A tryptophan in a loop near the N-terminus is the most distinctive residue of this site on the PaaD-like protein (DUF59) from Actinomycetota, which is involved in Fe-S cluster assembly. The site also includes a helix bearing a phenylalanine among charged side chains, a loop with exposed backbone groups, and a second, partly hydrophobic helix. An 89-residue minibinder was varied against this surface, each trial starting from the best design so far, the current lead. All structures and outcomes were computed, and none was measured in an experiment.

Target sequence: MSTTDPITGWPTEDTDEAFEARQDGSENPFSDAEVDENGVATPAACREAMKAVLDPEIGLNVVDLGLVYEIVVNDNTAHMRMTLTSMGCPLTELIHQQATLVLTRLPGIDDAEVEFVFSPPWTTDMIDPDAKEELRAMGFNV

Starting binder sequence: SAETERDGREVVRIAEEMIREFPEYKPHLERYARIVRALLRRPGARPTAYEASRLRAFLQLFEFLATKNPKYRPGYRALVRFVRRKAAQ

This is the structural model for those sequences.
Amino acid sequence: MSTTDPITGWPTEDTDEAFEARQDGSENPFSDAEVDENGVATPAACREAMKAVLDPEIGLNVVDLGLVYEIVVNDNTAHMRMTLTSMGCPLTELIHQQATLVLTRLPGIDDAEVEFVFSPPWTTDMIDPDAKEELRAMGFNV
Amino acid sequence: SAETERDGREVVRIAEEMIREFPEYKPHLERYARIVRALLRRPGARPTAYEASRLRAFLQLFEFLATKNPKYRPGYRALVRFVRRKAAQ
């Protein structure tokens, strides 16, 4: 049973068992992810899964905000380059942990390498168009 | 409901404890606590889009901090109940 609604992102249960299932990987909402001929999740599937990770400053997912620059998959390892607007703060630990949990739940992904980069500089033009509309509804000037 | 109000007050109390233990997250935890207090002042109101986005981010941070110190797990559960009930209004 899923402990997080995949459409809304809200937790579905308020139990310690649900909490632990999200932490230890026994819950796997990504079991149907797109895979290559070897059963290993594609970079596109990795990118889709990363929509479960929120930017804590804005509260929208890091993919729709344009923060995930590149994902490649080699040797059962997902390698991701991404940025954040608050580099060098304690939020990078949170995001790194969330990204690792998400990516290693994908089929055939045993490990995740997350690199936080500052180039190219992020701009609001990188935000998904539908996400821009949501941000405008929240009062952001984007 | 009285249950929703109790859960919201518990969340605020625990956020204040988390600020003392994790002062690096103080700006975020204070912002989130203000949103919960605002919703407590409007017991029948559904969260705005802004408030909902902040509550999703709060759930993520609270869960992370409860992983670091299990004493905050009951507070995380209270937050889960609070947001589910407010979203249903």

The first trial made the substitution K68N in the binder's third helix and was predicted to destabilize the complex. The lysine had formed a salt bridge with target E93, whereas the shorter, neutral asparagine only grazed target Q97. Binder L61 gained a contact with target L94, but this apparently did not make up for the lost charge pair.

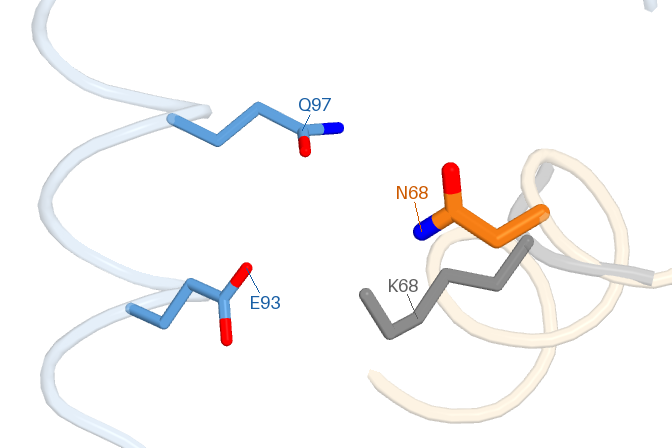
K68N near target E93 and Q97, with the old side chain in gray, the new one in orange and target residues in blue. Throughout, dashed lines are the polar contacts of just the one model drawn; the text counts only contacts that most of the models share.

V83G, in the fourth helix, made the design more likely to bind, by the model. The valine had rested against target W10, and glycine left little contact there. However, binder L79 now met W10 and binder A87 reached target T8, so removing the side chain may have let the helix settle better against the tryptophan loop. This variant became the current lead.

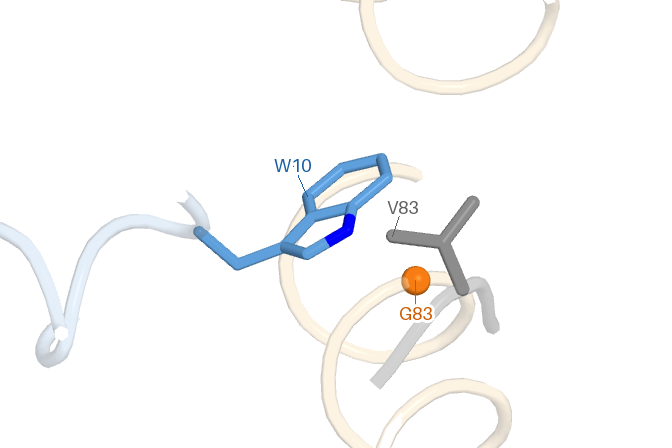
V83G beside target W10.

Trial 3 combined R31K, A57R, Y76F and L79K, and the model found binding far less likely. In the current lead, these binder positions respectively paired with target E57, lay at the edge of target L54 and P56, leaned on target F19 and touched target W10. The variant could not be placed reliably on the target. Crowding by the arginine and a new charge beside the tryptophan were both plausible causes, but neither was tested alone.

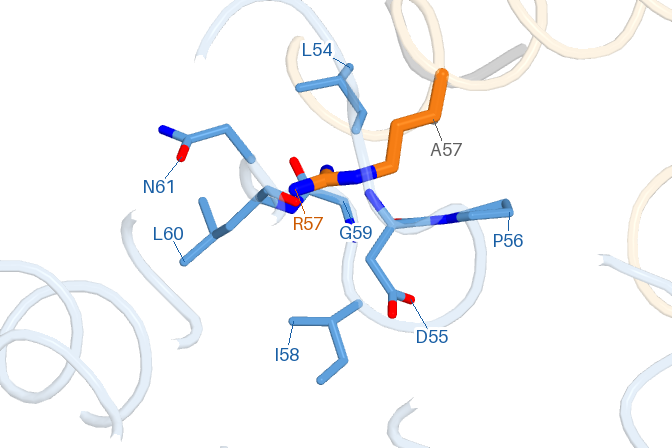
A57R, with the variant laid onto the earlier design's pose, among target residues including L54, D55, P56 and I58.

E24I, Q60I, E63L and Y76N together were predicted to destabilize the complex severely. Binder Q60 had donated a hydrogen bond to the backbone of target L54, and E63 had made polar contacts with target R22, Q23 and Q98. Aliphatic side chains can do neither job. Binder E24 and Y76 had lain against target P90 and F19, however, and with no dependable structure for the variant, the loss could not be assigned to one position.

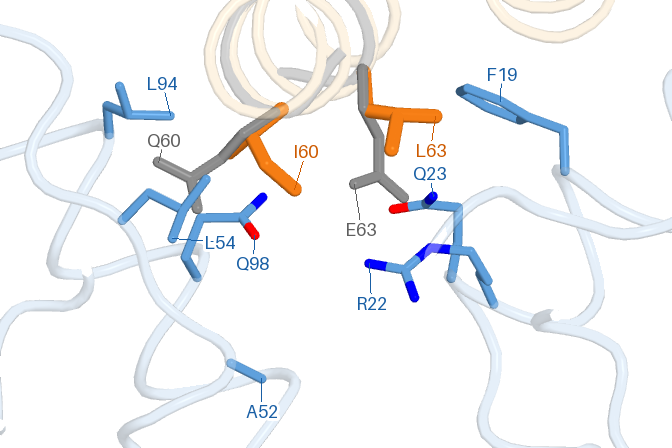
Q60I and E63L, overlaid on the earlier design's pose, with target residues including F19, R22, Q23, L54 and Q98.

With R31N, A49V, Q60W and R77N, the design in trial 5 was much less likely to bind, by the model. The two binder arginines had formed salt bridges with target E57 and D16, while A49 had only brushed target M138. The variant gave up both charges and put a bulky indole where Q60 had met the target backbone. Its binding geometry remained uncertain, so these were only possible reasons.

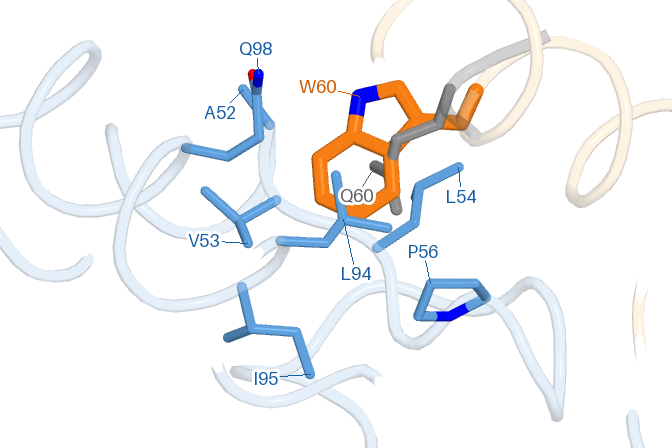
Q60W among target residues including L54, P56, L94 and Q98.

The single substitution E63H, in the third helix, was predicted to destabilize the complex. Histidine lay against target F19, R22 and Q23 and hydrogen-bonded to the F19 backbone, and binder T67 gained a bond to target Q97. Gone were the glutamate's salt bridge to R22 and its hydrogen bonds to target Q23 and Q98. A carboxylate seemed better matched to this cluster of donors.

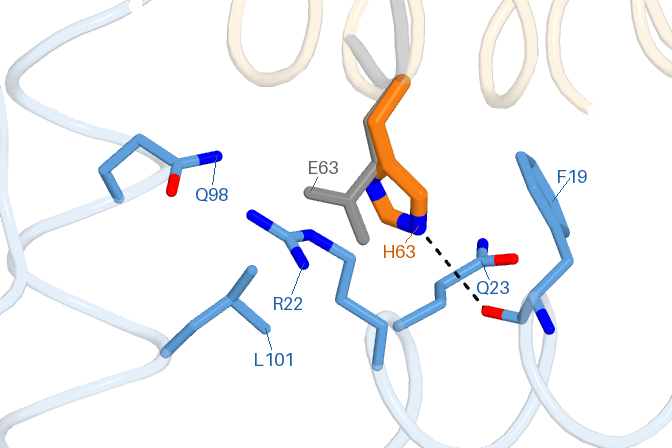
E63H with target F19, R22, Q23, Q98 and L101.

Trial 7 changed the neighboring residue with F64V, which lowered the modelled likelihood of binding. The phenylalanine had spread across target E93, L94 and Q97, whereas valine reached target L94 and Q98. Elsewhere, binder L61 gained a contact with L94 and binder Y50 lost its contact with target F140. The broad ring probably covered this helical face better than a short, branched side chain could.

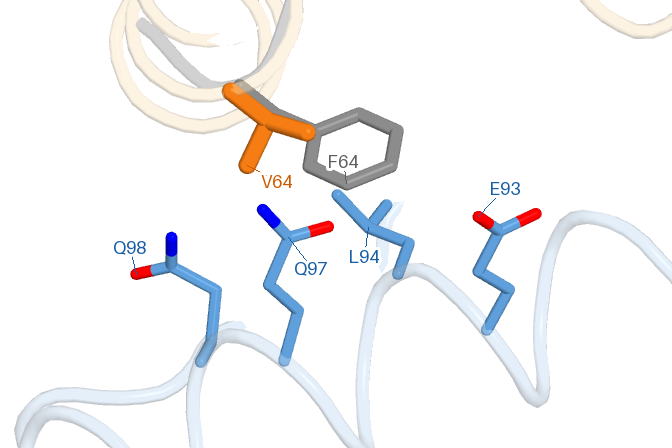
F64V against target E93, L94, Q97 and Q98.

For Q60E, in the middle of the third helix, the prediction was a large destabilization. Glutamate still touched target L54 but lost the hydrogen bond to its backbone and the contact with target Q98. The two side chains are almost the same shape, yet only the amide can donate to a backbone carbonyl, and a partly buried charge may have added to the cost. A new bond from binder S53 to the backbone of target I58 did not compensate.

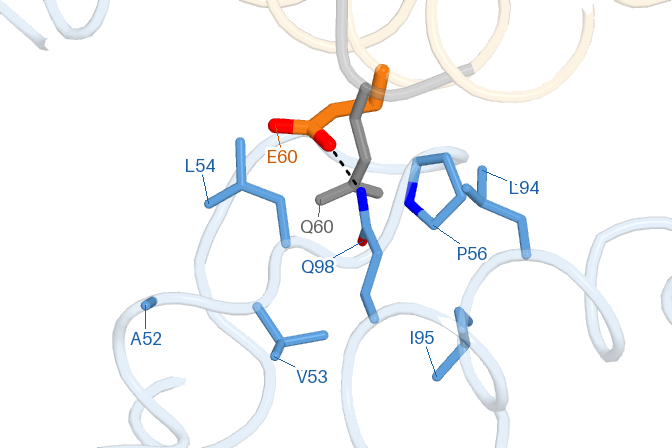
Q60E with nearby target residues including L54, L94 and Q98.

Trial 9 introduced H28M, E63Q, K68R and G83I and left the design far less likely to bind, by the model. Binder R68 preserved the salt bridge with target E93, but M28 lost the hydrogen bond to target E57, and Q63 merely rested on target Q23. Binder I83 met target W10, while the L79 and A87 contacts that had arrived with glycine disappeared. Any of these losses could have contributed, despite new hydrogen bonds from binder T67 and Y76.

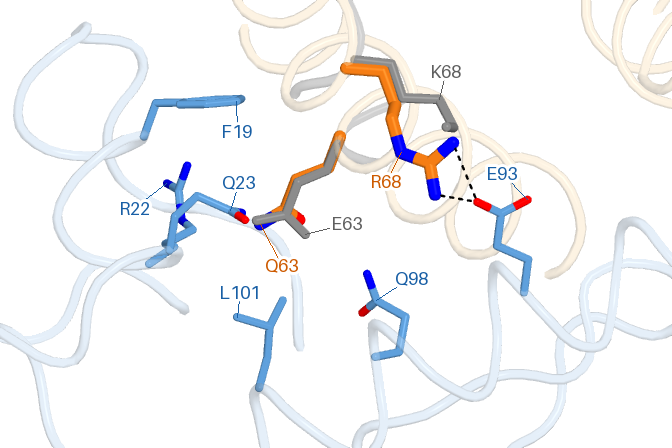
E63Q and K68R with target residues including R22, Q23, E93 and Q98.

E63I on its own was predicted to destabilize the complex greatly. Isoleucine sat against target F19, R22 and Q23, as histidine had, but offered no polar bond at all. The fourth helix also changed its contacts, with binder R77 and R84 no longer resting on target T15 and T12. Filling the space at position 63 was evidently a poor replacement for satisfying the polar groups around it.

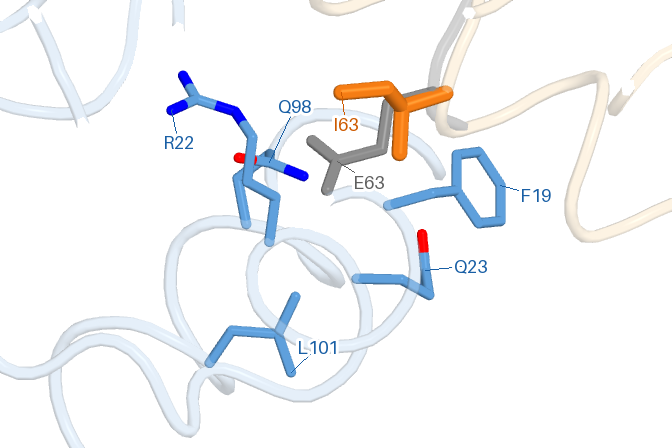
E63I with target F19, R22, Q23, Q98 and L101.

One helical turn further along, T67H made binding less likely in the model. The threonine had fitted against both target F19 and Q23. Histidine stayed on Q23 and added a hydrogen bond to it, but left F19. Contact with the aromatic ring may have been worth more than the new bond.

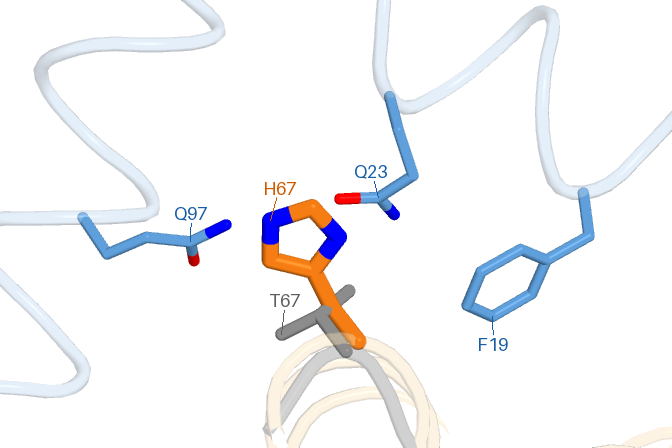
T67H near target F19, Q23 and Q97.

Trial 12 tested Q60L, with a strong predicted destabilization. Leucine remained against target L54, and binder L61 picked up target L94, but the backbone hydrogen bond and the contact with target Q98 were lost. Since a neutral replacement fared badly just as a charged one had, the missing amide was the simplest explanation for both.

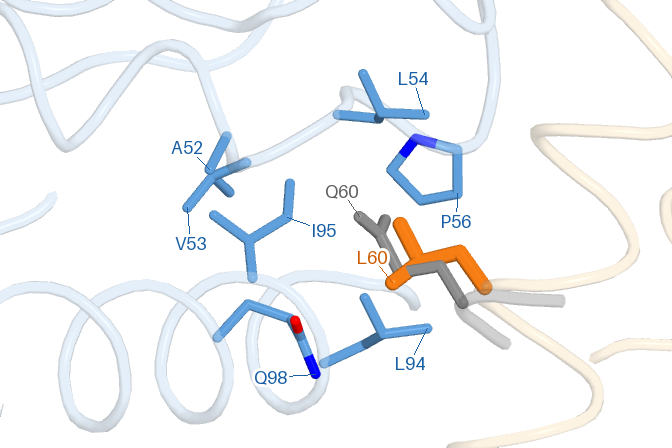
Q60L among target residues including L54, P56, L94 and Q98.

R77N, in the fourth helix, left the predicted stability essentially unchanged. Asparagine kept the arginine's contacts with target D14 and T15 and replaced the salt bridge to target D16 with a hydrogen bond. A neutral donor appeared sufficient beside this acidic stretch. The substitution was not carried forward, so the current lead still differed from the start only by V83G.

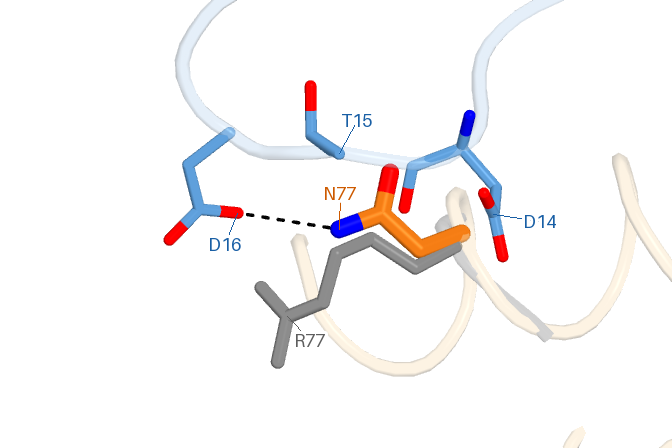
R77N beside target D14, T15 and D16.

In the second helix, Y32K was predicted to stabilize the complex. Lysine hydrogen-bonded to the backbone of target P56, as tyrosine had, so its own contacts did not explain the gain. The differences lay in the third helix, where binder S53 bonded to the backbone of target I58 and both Q60 and L61 met target L94. A small adjustment of the fit, or added positive charge near an acidic loop, might have been responsible. Y32K joined V83G in the current lead.

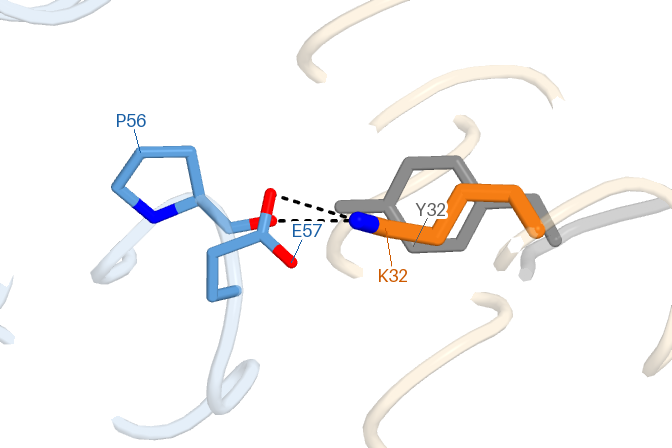
Y32K beside target P56 and E57.

Trial 15 brought together A52D, R54Q, T67V and V80L, and the design became more likely to bind, by the model. Binder D52 formed a hydrogen bond with target W10, whose indole NH is a natural partner for a carboxylate, where alanine had made no lasting contact. Binder Q54 kept the arginine's bond to the backbone of target E57 and added one to I58. Binder V67 sat more fully against target F19 and Q23, and L80 retained target P11 and D14.

Binder R56 also gained bonds to the backbone of target T8 and G9, although binder S53 and L79 drew away from target M138 and W10. Better hydrogen bonding to both target loops was a plausible source of the gain, but no single substitution could be credited. All four passed into the current lead.

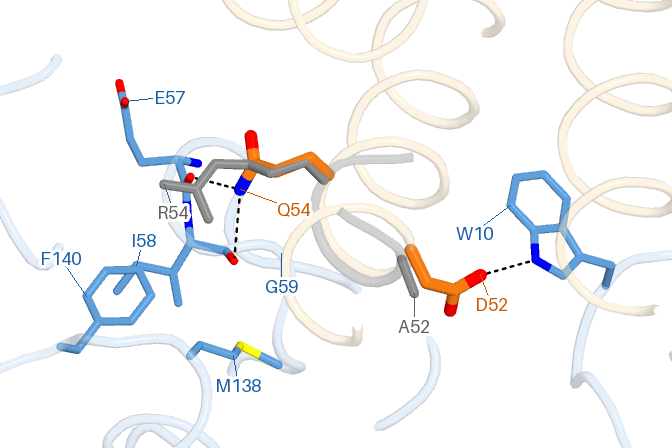
R54Q and A52D with target W10, E57, I58, G59, M138 and F140.

The combination of K26A, H28Y, S53A and V67T made no appreciable difference to predicted binding. Binder position 26 had no consistent target contact in either form. Binder Y28 lay against target E57 and L91 without the histidine's hydrogen bond, A53 stayed on target G59, and T67 only skimmed target F19 and Q23. These changes were either minor or mutually offsetting, and the current lead was kept.

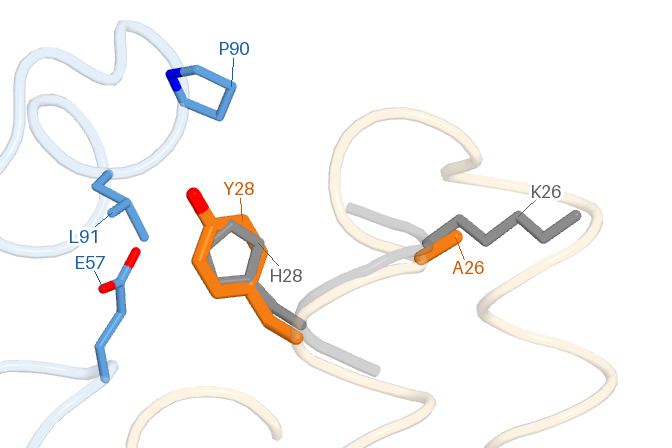
H28Y and K26A, shown with target E57, P90 and L91.

Y76I, in the fourth helix, was predicted to destabilize the complex by a wide margin. Isoleucine still touched target F19, as tyrosine had, and binder E24 gained a contact with target P90. Binder E63, however, lost its hydrogen bonds to target Q23 and Q98 and its packing against target R22. The tyrosine may therefore have helped to hold the glutamate and its partners in register.

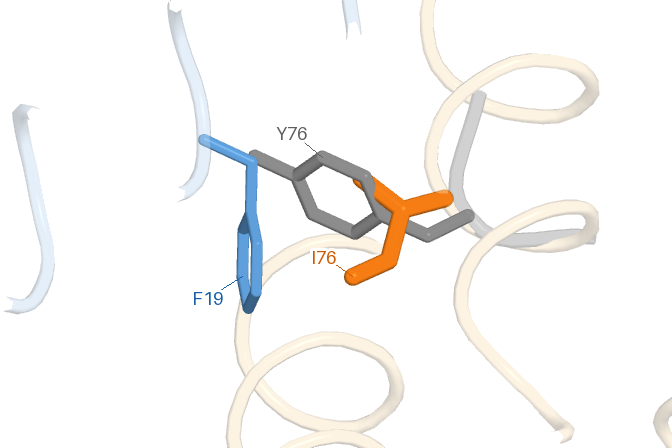
Y76I beside target F19.

Trial 18 paired T4I with H28Y, S53A and V67T, giving a design about as likely to bind as the current lead, by the model. Position 4, in the binder's first helix, made no sustained contact before or after. Y28 again rested on target E57 without a hydrogen bond, while A53 reached target M138 as well as G59, and T67 held target F19 and Q23. The three substitutions shared with trial 16 thus seemed tolerable as a group, though none was adopted.

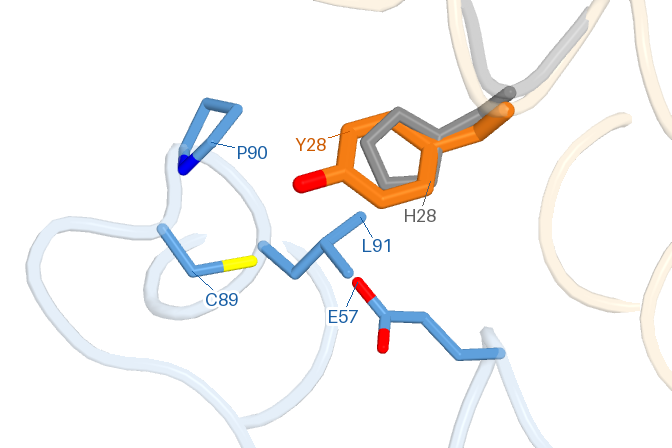
H28Y with target E57, C89, P90 and L91.

R56Q, in the third helix, was predicted neither to stabilize nor to destabilize the complex appreciably. Glutamine kept the arginine's hydrogen bond to the backbone of target T8 and its contact with target W10, but lost its hold on target G9. Neither that contact nor the positive charge appeared essential, and the current lead stayed as it was.

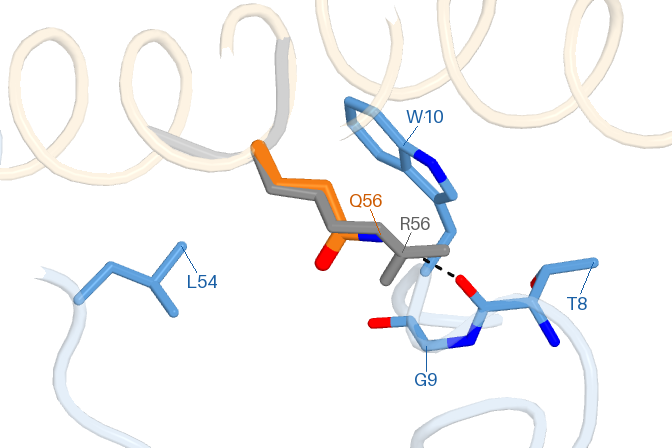
R56Q with target T8, G9, W10 and L54.

The best design overall came from trial 15 and carried Y32K, A52D, R54Q, T67V, V80L and V83G. By the model, it was far more likely to bind than the starting design, and its interface was predicted with confidence.

Final binder sequence: SAETERDGREVVRIAEEMIREFPEYKPHLERKARIVRALLRRPGARPTAYEDSQLRAFLQLFEFLAVKNPKYRPGYRALLRFGRRKAAQ

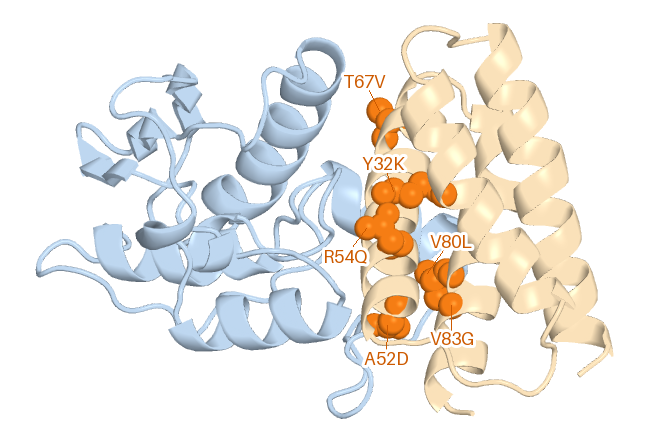
The whole final complex, with the target in pale blue, the binder in pale orange and the side chains that differ from the start as orange spheres.

Against this target, the predictions favored an interface carried by the binder's third helix and supported by the fourth. They called for a glutamine at position 60 to bond with the backbone of target L54, and a glutamate at 63 to engage target R22, Q23 and Q98. They also preferred a phenylalanine at 64 over target L94, a tyrosine at 76 against target F19, a compact valine or threonine at 67, and a positive charge at 68 facing target E93. Glycine was favored at 83, beside target W10, and lysine at 32, beside target P56, while binder D52, Q54, V67 and L80 were supported as a set. Positions 56 and 77 accepted neutral amides in place of arginine.

The changes to avoid, by the model, were hydrophobic side chains at 60 or 63, an acid at 60, histidine at 63 or 67, and short, branched replacements for the rings at 64 and 76. Several of these preserved contact with the target while breaking hydrogen bonds, which suggested that packing alone could not replace the polar bonds at the center of this site.